The target is an antitoxin Xre/MbcA/ParS-like toxin-binding domain-containing protein from Pseudomonadota.

Target sequence: MATTIGLFDSVPKDAFQFGYGTDFDARKVSEALRLKKEDVSHLASVSVKSVRYDDAIPEQVRERLAEIANTMNLVAATFDGDVAKAATWFLTRNPLLGDVAPRDMIRLGRYERLRRFIINAMREREPQRYAA

Starting binder, a nanobody numbered sequentially rather than by an antibody scheme: EVQLVESGGGLVQTGDSLRLSCAASGSIDGFFIMAWFRQAPGKQRELVARVTYTGRTYYADFAKVRFTISRDTAKQTVYLQMSSLRPEDTAVYYCAVGSLSPRYWGQGTQVTVSS

Predicted complex (target, then binder):
Amino acid sequence: MATTIGLFDSVPKDAFQFGYGTDFDARKVSEALRLKKEDVSHLASVSVKSVRYDDAIPEQVRERLAEIANTMNLVAATFDGDVAKAATWFLTRNPLLGDVAPRDMIRLGRYERLRRFIINAMREREPQRYAA
Amino acid sequence: EVQLVESGGGLVQTGDSLRLSCAASGSIDGFFIMAWFRQAPGKQRELVARVTYTGRTYYADFAKVRFTISRDTAKQTVYLQMSSLRPEDTAVYYCAVGSLSPRYWGQGTQVTVSS
């Protein structure tokens, strides 16, 4: 039975075990995508010195990494919850994305284009929900 | 097993138009992206355009104004309409089918644009 998954309507199943709310592990997201503090500084628009993953994490960093975590869990759903395959997909150059790895799109400020690619893929997997 | 066959390439002059076609043999019902790539002599293969099963498109910057991708889902066929062709569009054009990543590739069709 297929479940409707939307970024605005519900939180996807946490296949990567990043956690939710106060249990969210922002460091785990950064490690899964092999992001340096400089990358996190750029994607969250904070100084590199303020990048941290403990209870003093800047809200901009937490919010951005939580959004990315939800996107990663959506991709894991297309691999039936196989987080190793999903992680490999993010780390591998993809010809359909202009021969850039999804993680590099995240690092280089092209995250919205990546999100749109992934959301369109979710819609295509359940066409009867969208074609009615 | 899916096989992709491109057609419609050839020698044309600058300013001409050309329509490429790519048909899949075998079912592509598990794959929702069809795409065109090109590879010019001595260069790396690059994405030209892609289209989803429901018709959502994406174009590389060089193609956005002059090229149009479309698909006929019933025929499992994707098209590339190329207009205002230039010598730098000279390349082998490849069709691909996939989902989050390409899965099957065609053998390519040559497009040559002379001055």
């Amino acid at each position: 039975m297929a479940t409707t998954i939307g970024l605005f309507d519900s939180v996807p199943k946490d296949a990567f075990q990043f956690g939710y709310g106060t249990d969210f592990d922002a460091r785990k997201v950064s490690e899964a995508l092999r992001l340096k503090k400089e990358d996190v500084s750029h994607l969250a628009s904070v100084s590199v010195k303020s990048v941290r993953y403990d209870d003093a994490i800047p809200e901009q960093v937490r919010e951005r990494l939580a959004e990315i975590a939800n996107t990663m869990n959506l991709v894991a759903a297309t691999f039936d919850g196989d987080v190793a395959k999903a992680a490999t997909w993010f780390l591998t150059r993809n010809p359909l994305l202009g021969d850039v790895a999804p993680r590099d799109m995240i690092r280089l400020g092209r995250y919205e284009r990546l999100r749109r690619f992934i959301i369109n893929a979710m819609r295509e997997r359940e066409p009867q929900r969208y074609a009615a | 097993e899916v096989q992709l066959v491109e057609s419609g390439g050839g020698l044309v002059q600058t300013g001409d138009s050309l329509r490429l076609s790519c048909a899949a043999s075998g079912s592509i019902d598990g794959f929702f992206i069809m795409a065109w790539f090109r590879q010019a002599p001595g260069k790396q293969r690059e994405l030209v355009a892609r289209v989803t099963y429901t018709g959502r498109t994406y174009y590389a910057d060089f193609a956005k104004v002059r090229f149009t991708i479309s698909r006929d889902t019933a025929k499992q066929t994707v098209y590339l309409q190329m207009s205002s062709l230039r010598p730098e569009d000279t390349a082998v054009y490849y069709c691909a089918v996939g989902s989050l990543s390409p899965r099957y590739w065609g053998q390519g069709t040559q497009v040559t644009v002379s001055s």

All structures and effects of edits described here are computed predictions, not measurements.

Q: Is the binder edit Y58R favourable or unfavourable for binding?

A: Unfavourable, by prediction. In CDR2, Y58 hydrogen-bonds to the target's R113 and rests against it. Arginine still touches R113, but trades the bond for two neighbouring positive charges, which probably repel. The binder's Y53 also loses its backbone hydrogen bond to target E124. The starting design remains the running best.

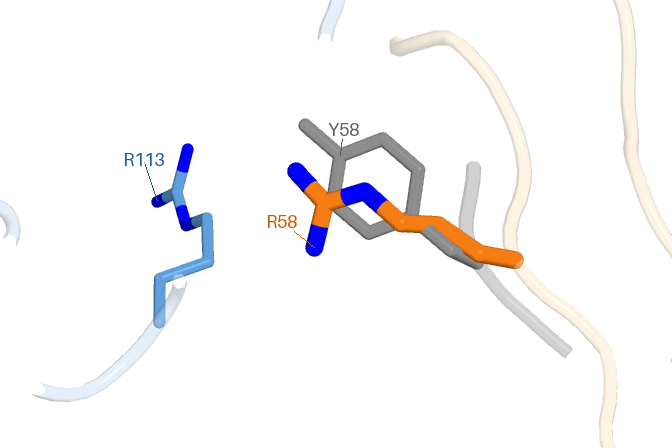
Y58R beside target R113, with the old side chain in gray, the new one in orange and the target in blue. The close-ups each come from a single predicted structure, whose polar contacts are dashed; the discussion ignores those that don't recur across predictions.

Q: Does the T54S/P102S variant bind the target more tightly than the running best?

A: No; predicted binding is far weaker. T54 in CDR2 hydrogen-bonds to target E124, while P102 in CDR3 lies against the target's loop residues P95 and L96. Serine offers less nonpolar surface at both sites, but the variant cannot be placed reliably on the target, and this trial does not separate the edits. Both are dropped.

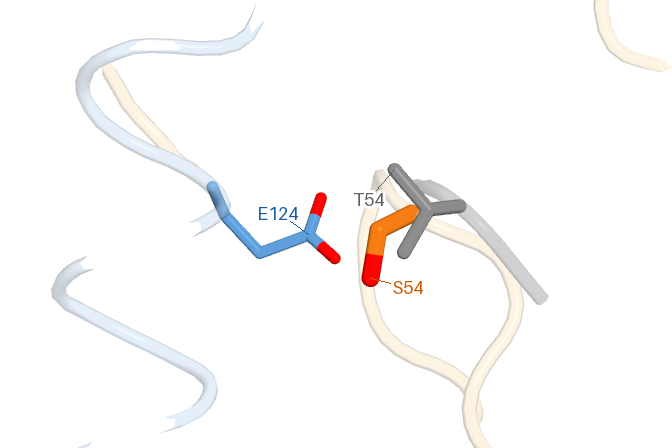
T54S near target E124, overlaid on the earlier design's pose.

Q: If we swap in R50D/P102A, does the binder hold onto the target any differently?

A: Yes, it is predicted to lose much of its hold. R50 in CDR2 hydrogen-bonds to the backbone of target L96 and leans on F117. Aspartate is shorter and cannot donate that bond, while alanine at 102 offers less surface to target P95 and L96. Either loss could matter, but no dependable pose emerges to show which. Neither edit is kept.

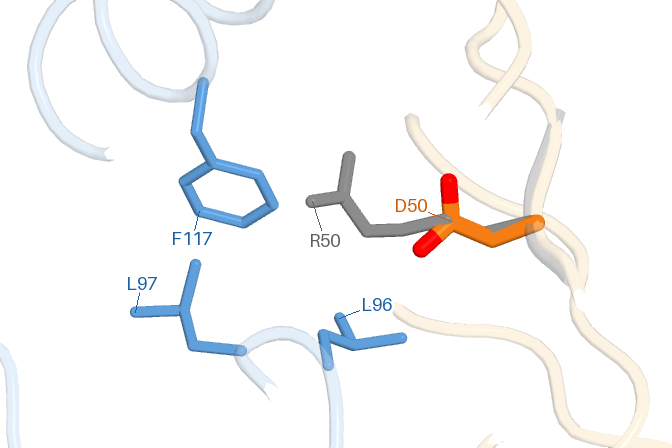
R50D with target L96, L97 and F117, overlaid on the earlier design's pose.

Q: Might the T54W variant be expected to bind more poorly?

A: No; binding is expected to be similar. Tryptophan gives up threonine's hydrogen bonds to target E124, and the binder's T52 loses its bond there too. The large ring lies against target R125 and E126 instead, which may compensate. T54 stays.

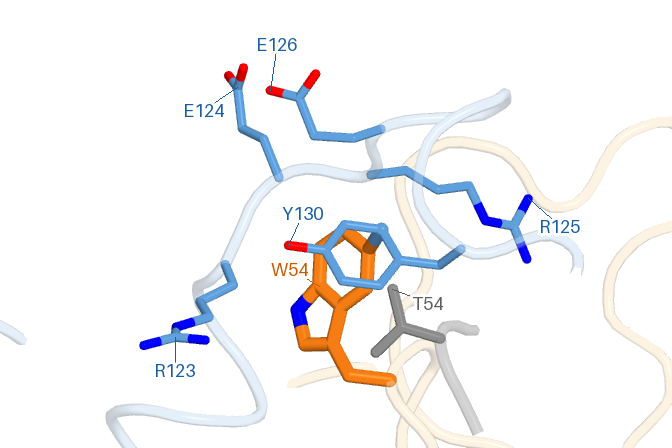
T54W among target R123, E124, R125, E126 and Y130.

Q: Does L100K hurt binding?

A: Yes, it hurts predicted binding badly. L100 in CDR3 nestles among the target's helical residues V75, T78, W89 and F117, and its backbone hydrogen-bonds to W89 and N94. The lysine variant has no convincing placement, plausibly because burying a charge in this largely nonpolar pocket is costly. L100 stays.

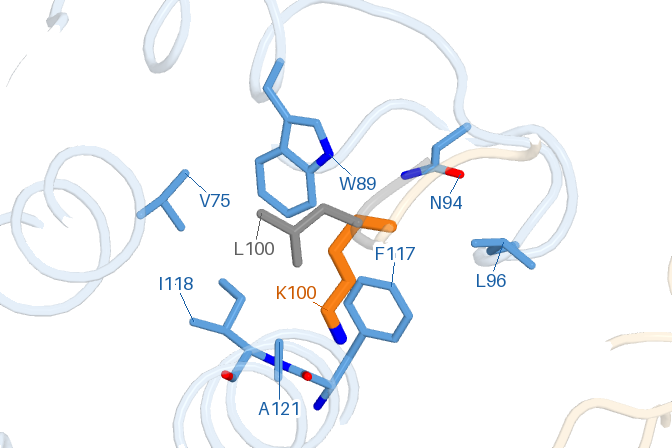
L100K overlaid on the earlier design's pose, with target residues including V75, W89 and F117.

Q: Is Y58E/L100G favourable or unfavourable for binding?

A: Strongly unfavourable, by prediction. Glutamate could in principle pair with target R113, the partner of binder Y58. Glycine, however, leaves no side chain to fill the pocket around L100 and may make CDR3 floppier. The pose is too uncertain to confirm either effect, and both edits are discarded.

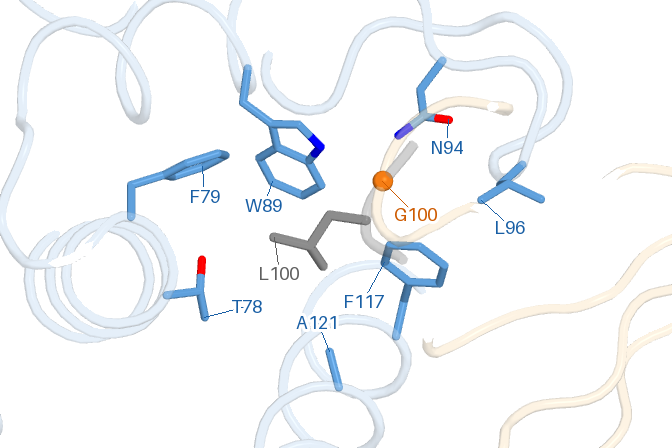
L100G overlaid on the earlier design's pose, with target residues including T78, W89 and F117.

Q: Does the R50I/T54K variant bind more tightly than the running best?

A: No; modelled binding is weaker. Isoleucine touches target L96 but loses arginine's hydrogen bond to that backbone, and neither it nor the binder's I33 now contacts target F117. K54 keeps a backbone bond to target E124 and trades the side-chain bond for one to the backbone of R123. Since position 54 tolerates tryptophan, R50I is the likelier cause, though it is not tested alone. Neither edit is kept.

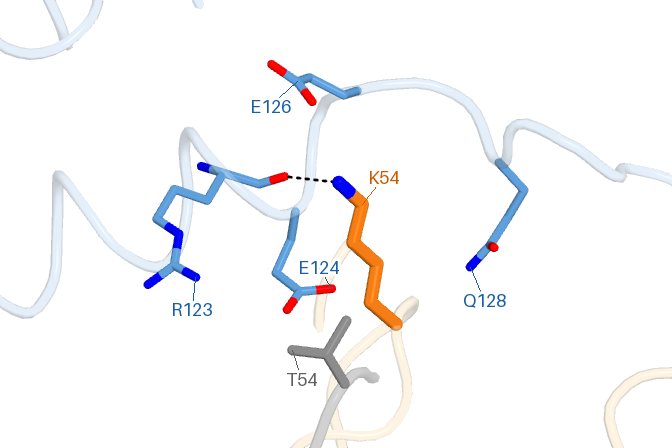
T54K with target R123, E124, E126 and Q128.

Q: If we swap in L100S, does the binder hold on any differently?

A: Yes, its computed hold is far weaker, and it finds no reliable position on the target. Serine is uncharged, so buried charge cannot be the only hazard at this site. A small polar side chain presumably cannot replace leucine's nonpolar bulk against target W89 and F117. The edit is dropped.

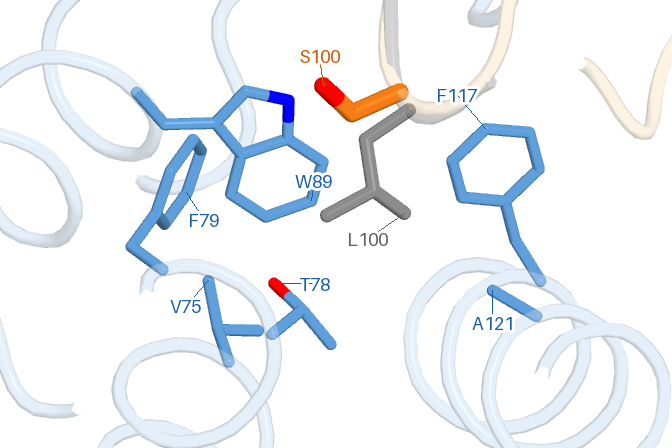
L100S overlaid on the earlier design's pose, with target residues including V75, T78, W89 and F117.

Q: Might the L100P/P102E variant be expected to bind more poorly?

A: Yes, much poorer binding is expected. Proline lacks both leucine's reach and a backbone NH, at a position whose backbone bonds to target W89 and N94. Glutamate at 102 would put a charge beside the target's nonpolar P95 and L96. Without a trustworthy pose, both explanations are inferences. The starting design is still the running best.

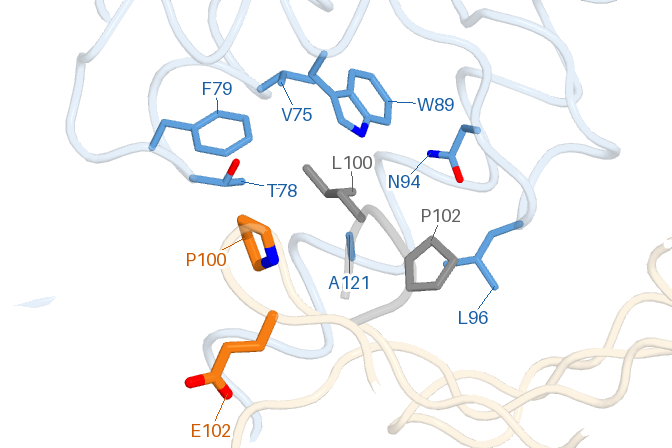
L100P/P102E overlaid on the earlier design's pose, with target residues including W89, N94 and L96.

Q: Does Y53R hurt binding?

A: No, it is predicted to help. Y53 in CDR2 bonds to target E124 only through its own backbone. Arginine forms a salt bridge with E124 and a hydrogen bond to that residue's backbone, so a long, positive donor appears to suit this acidic spot. The binder's L47 also gains contact with target L96. Y53R is carried forward in the new running best.

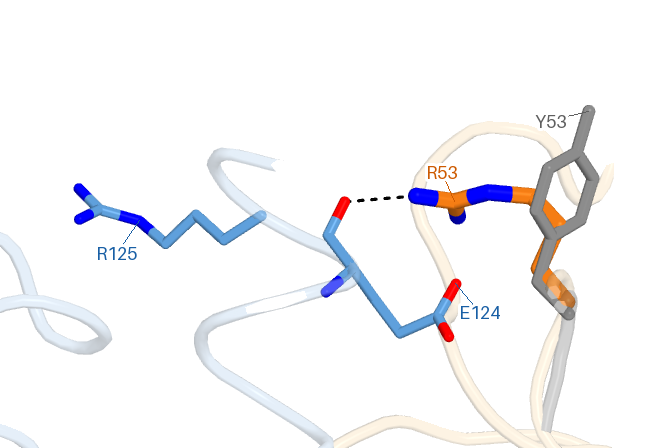
Y53R beside target E124 and R125.

Q: Is F32Y/L100V favourable or unfavourable for binding?

A: Unfavourable, as computed. In CDR1, tyrosine keeps the contacts of F32 with target A121, E124 and R125. Valine at 100 keeps the backbone bonds and still meets target W89 and F117, but touches F79 in place of T78. Elsewhere, binder Y58 loses target R113 and binder L47 loses target L96. The shorter valine may fill the pocket less well, though the added hydroxyl at 32 could also matter. Both edits are dropped.

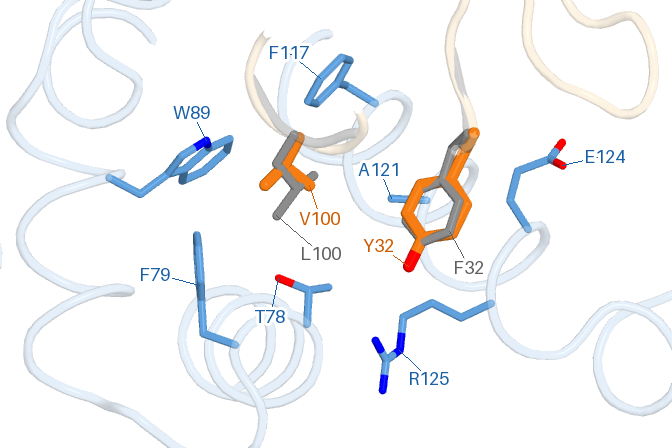
F32Y/L100V with target residues including T78, F79, W89, F117 and E124.

Q: Does the F32V/P102V variant bind more tightly than the running best?

A: Yes, it is predicted to bind more tightly. V32 keeps target A121 and E124 but lets go of R125, and V102 keeps target L96 but lets go of P95. The salt bridge to target E124 passes from binder R53 to R56, and binder L100 gains contact with target I118. The valines may let their neighbours settle more favourably, but neither can be credited alone. Both join Y53R in the running best.

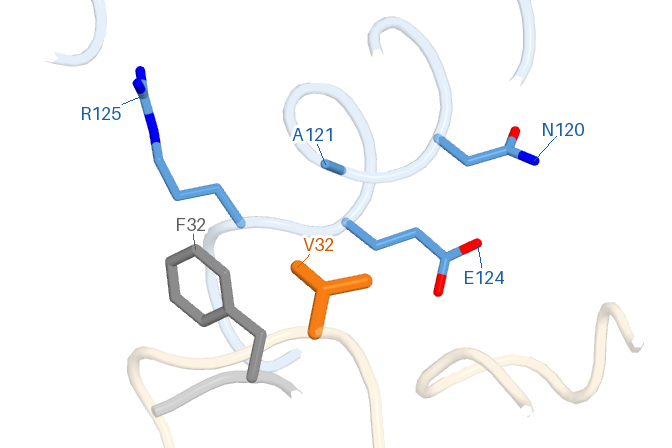
F32V with target N120, A121, E124 and R125.

Q: If we swap in T54Y/S99G, does the binder hold on any differently?

A: Not really; its predicted hold is about the same. Tyrosine only grazes target R123, and hydrogen bonds to target E124 disappear from binder positions 52, 53 and 54. Position 99 in CDR3 merely brushes the target as either serine or glycine. The contacts do not explain why the lost bonds cost so little. Neither edit is kept.

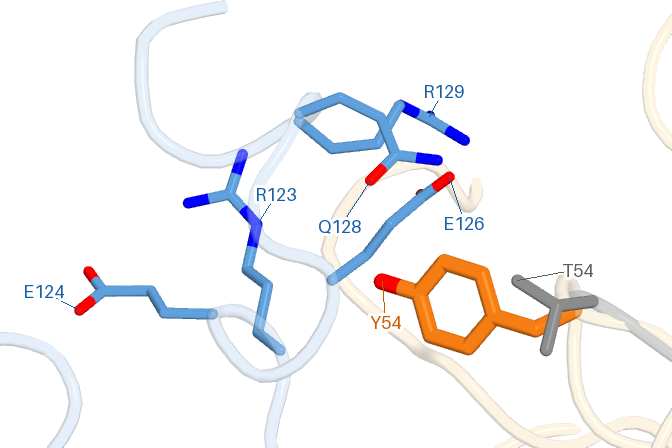
T54Y among target R123, E124, E126, Q128 and R129.

Q: Might the V102L variant be expected to bind more poorly?

A: Yes, far poorer binding is expected. Leucine reaches target P95 as well as L96, but the binder's framework loses contacts: F37 with L96, and W105 with P95. The longer side chain may crowd these aromatic residues off the target's loop, so a contact gained at the edited site can come at its neighbours' expense. V102 stays.

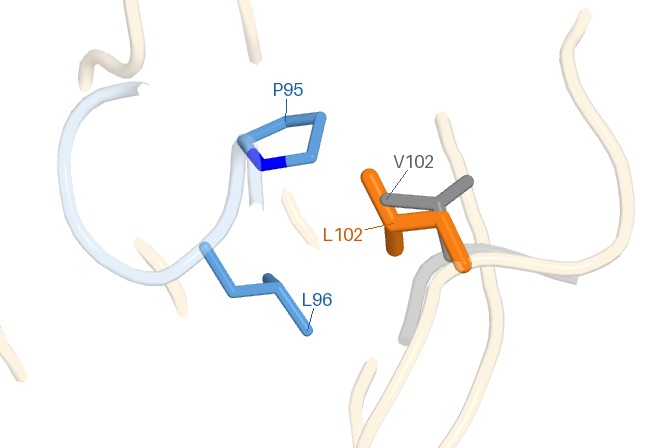
V102L against target P95 and L96.

Q: Does T54R hurt binding?

A: No, predicted binding is essentially unchanged. Arginine still lies against target E124 and keeps the backbone bond, while exchanging threonine's side-chain bond for one to the backbone of target R123. That looks like an even trade, and T54 stays. The tolerance here suggests that P102S is the costlier half of T54S/P102S, although serine at 54 is not tested alone.

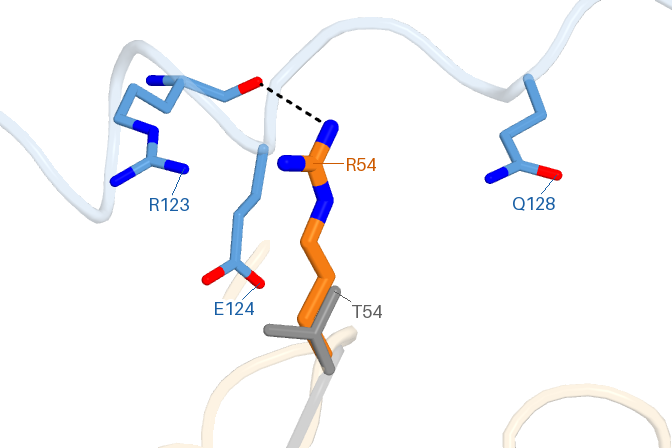
T54R with target R123, E124 and Q128.

Q: Is D29V favourable or unfavourable for binding?

A: Neither; it looks neutral in the prediction. D29 in CDR1 only skims target R125. Valine makes a nonpolar contact with target P127, probably too peripheral to matter much. The edit is not kept.

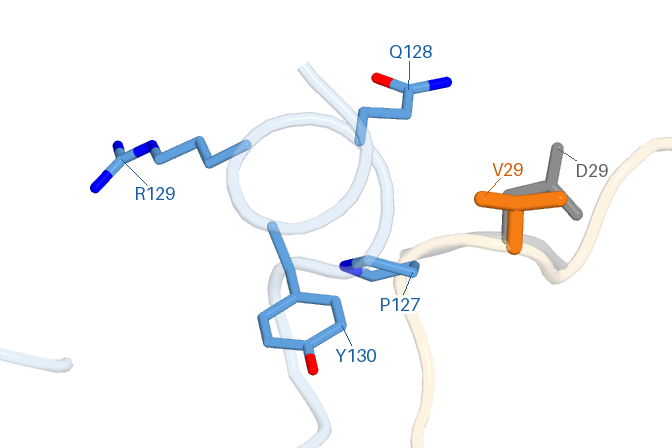
D29V near target P127, Q128, R129 and Y130.

Q: Does the D29H variant bind more tightly than the running best?

A: No, modelled binding is essentially unchanged. Histidine exchanges a glancing contact with target R125 for an equally faint one with P127. Acidic, nonpolar and aromatic side chains fare alike, suggesting that this position contributes little. D29 stays.

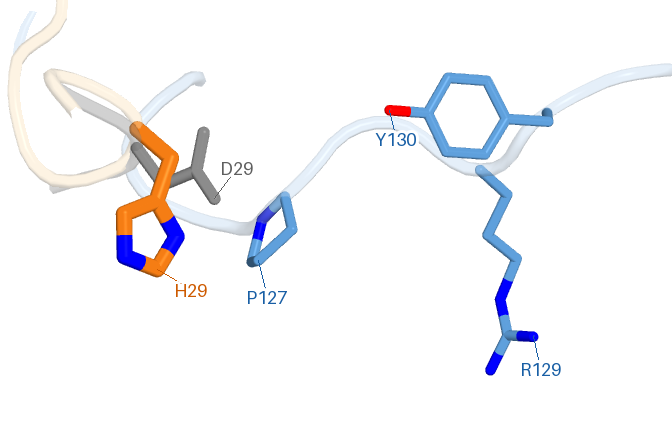
D29H near target P127, R129 and Y130.

The overall best design carries F32V/Y53R/P102V. It is predicted to bind far better than the starting design, and its interface is modelled with confidence.

Final sequence: EVQLVESGGGLVQTGDSLRLSCAASGSIDGFVIMAWFRQAPGKQRELVARVTRTGRTYYADFAKVRFTISRDTAKQTVYLQMSSLRPEDTAVYYCAVGSLSVRYWGQGTQVTVSS

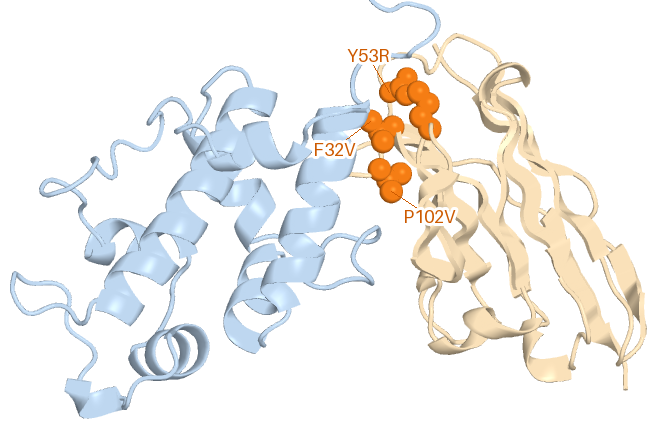
The whole final complex, with the target in pale blue, the binder in pale orange and the side chains of F32V/Y53R/P102V as orange spheres.

For this target, the predictions favour leucine at binder position 100, filling the pocket lined by target V75, T78, W89, F117, I118 and A121. Its backbone bonds to target W89 and N94, and the binder's S101 adds another bond to W89. Lysine or serine at 100 is very costly, and every paired edit that replaces this leucine also fares worse.

The target's P95 and L96 call for close nonpolar contact from binder I33, F37, W105 and a compact residue at 102. Valine there, paired with valine at 32, does best among the variants tried. Avoid leucine at 102, and be wary of serine, alanine and glutamate, each of which is part of a far poorer pair. Binder R50 appears worth keeping for its reach to target F117 and the L96 backbone.

Around target E124, the predictions favour hydrogen-bond donors and positive charge in CDR2, with arginine at 53 alongside T52, T54 and R56. That preference is local: avoid arginine at binder position 58, which faces target R113. Binder positions 29 and 54 accept varied side chains with little predicted gain or loss.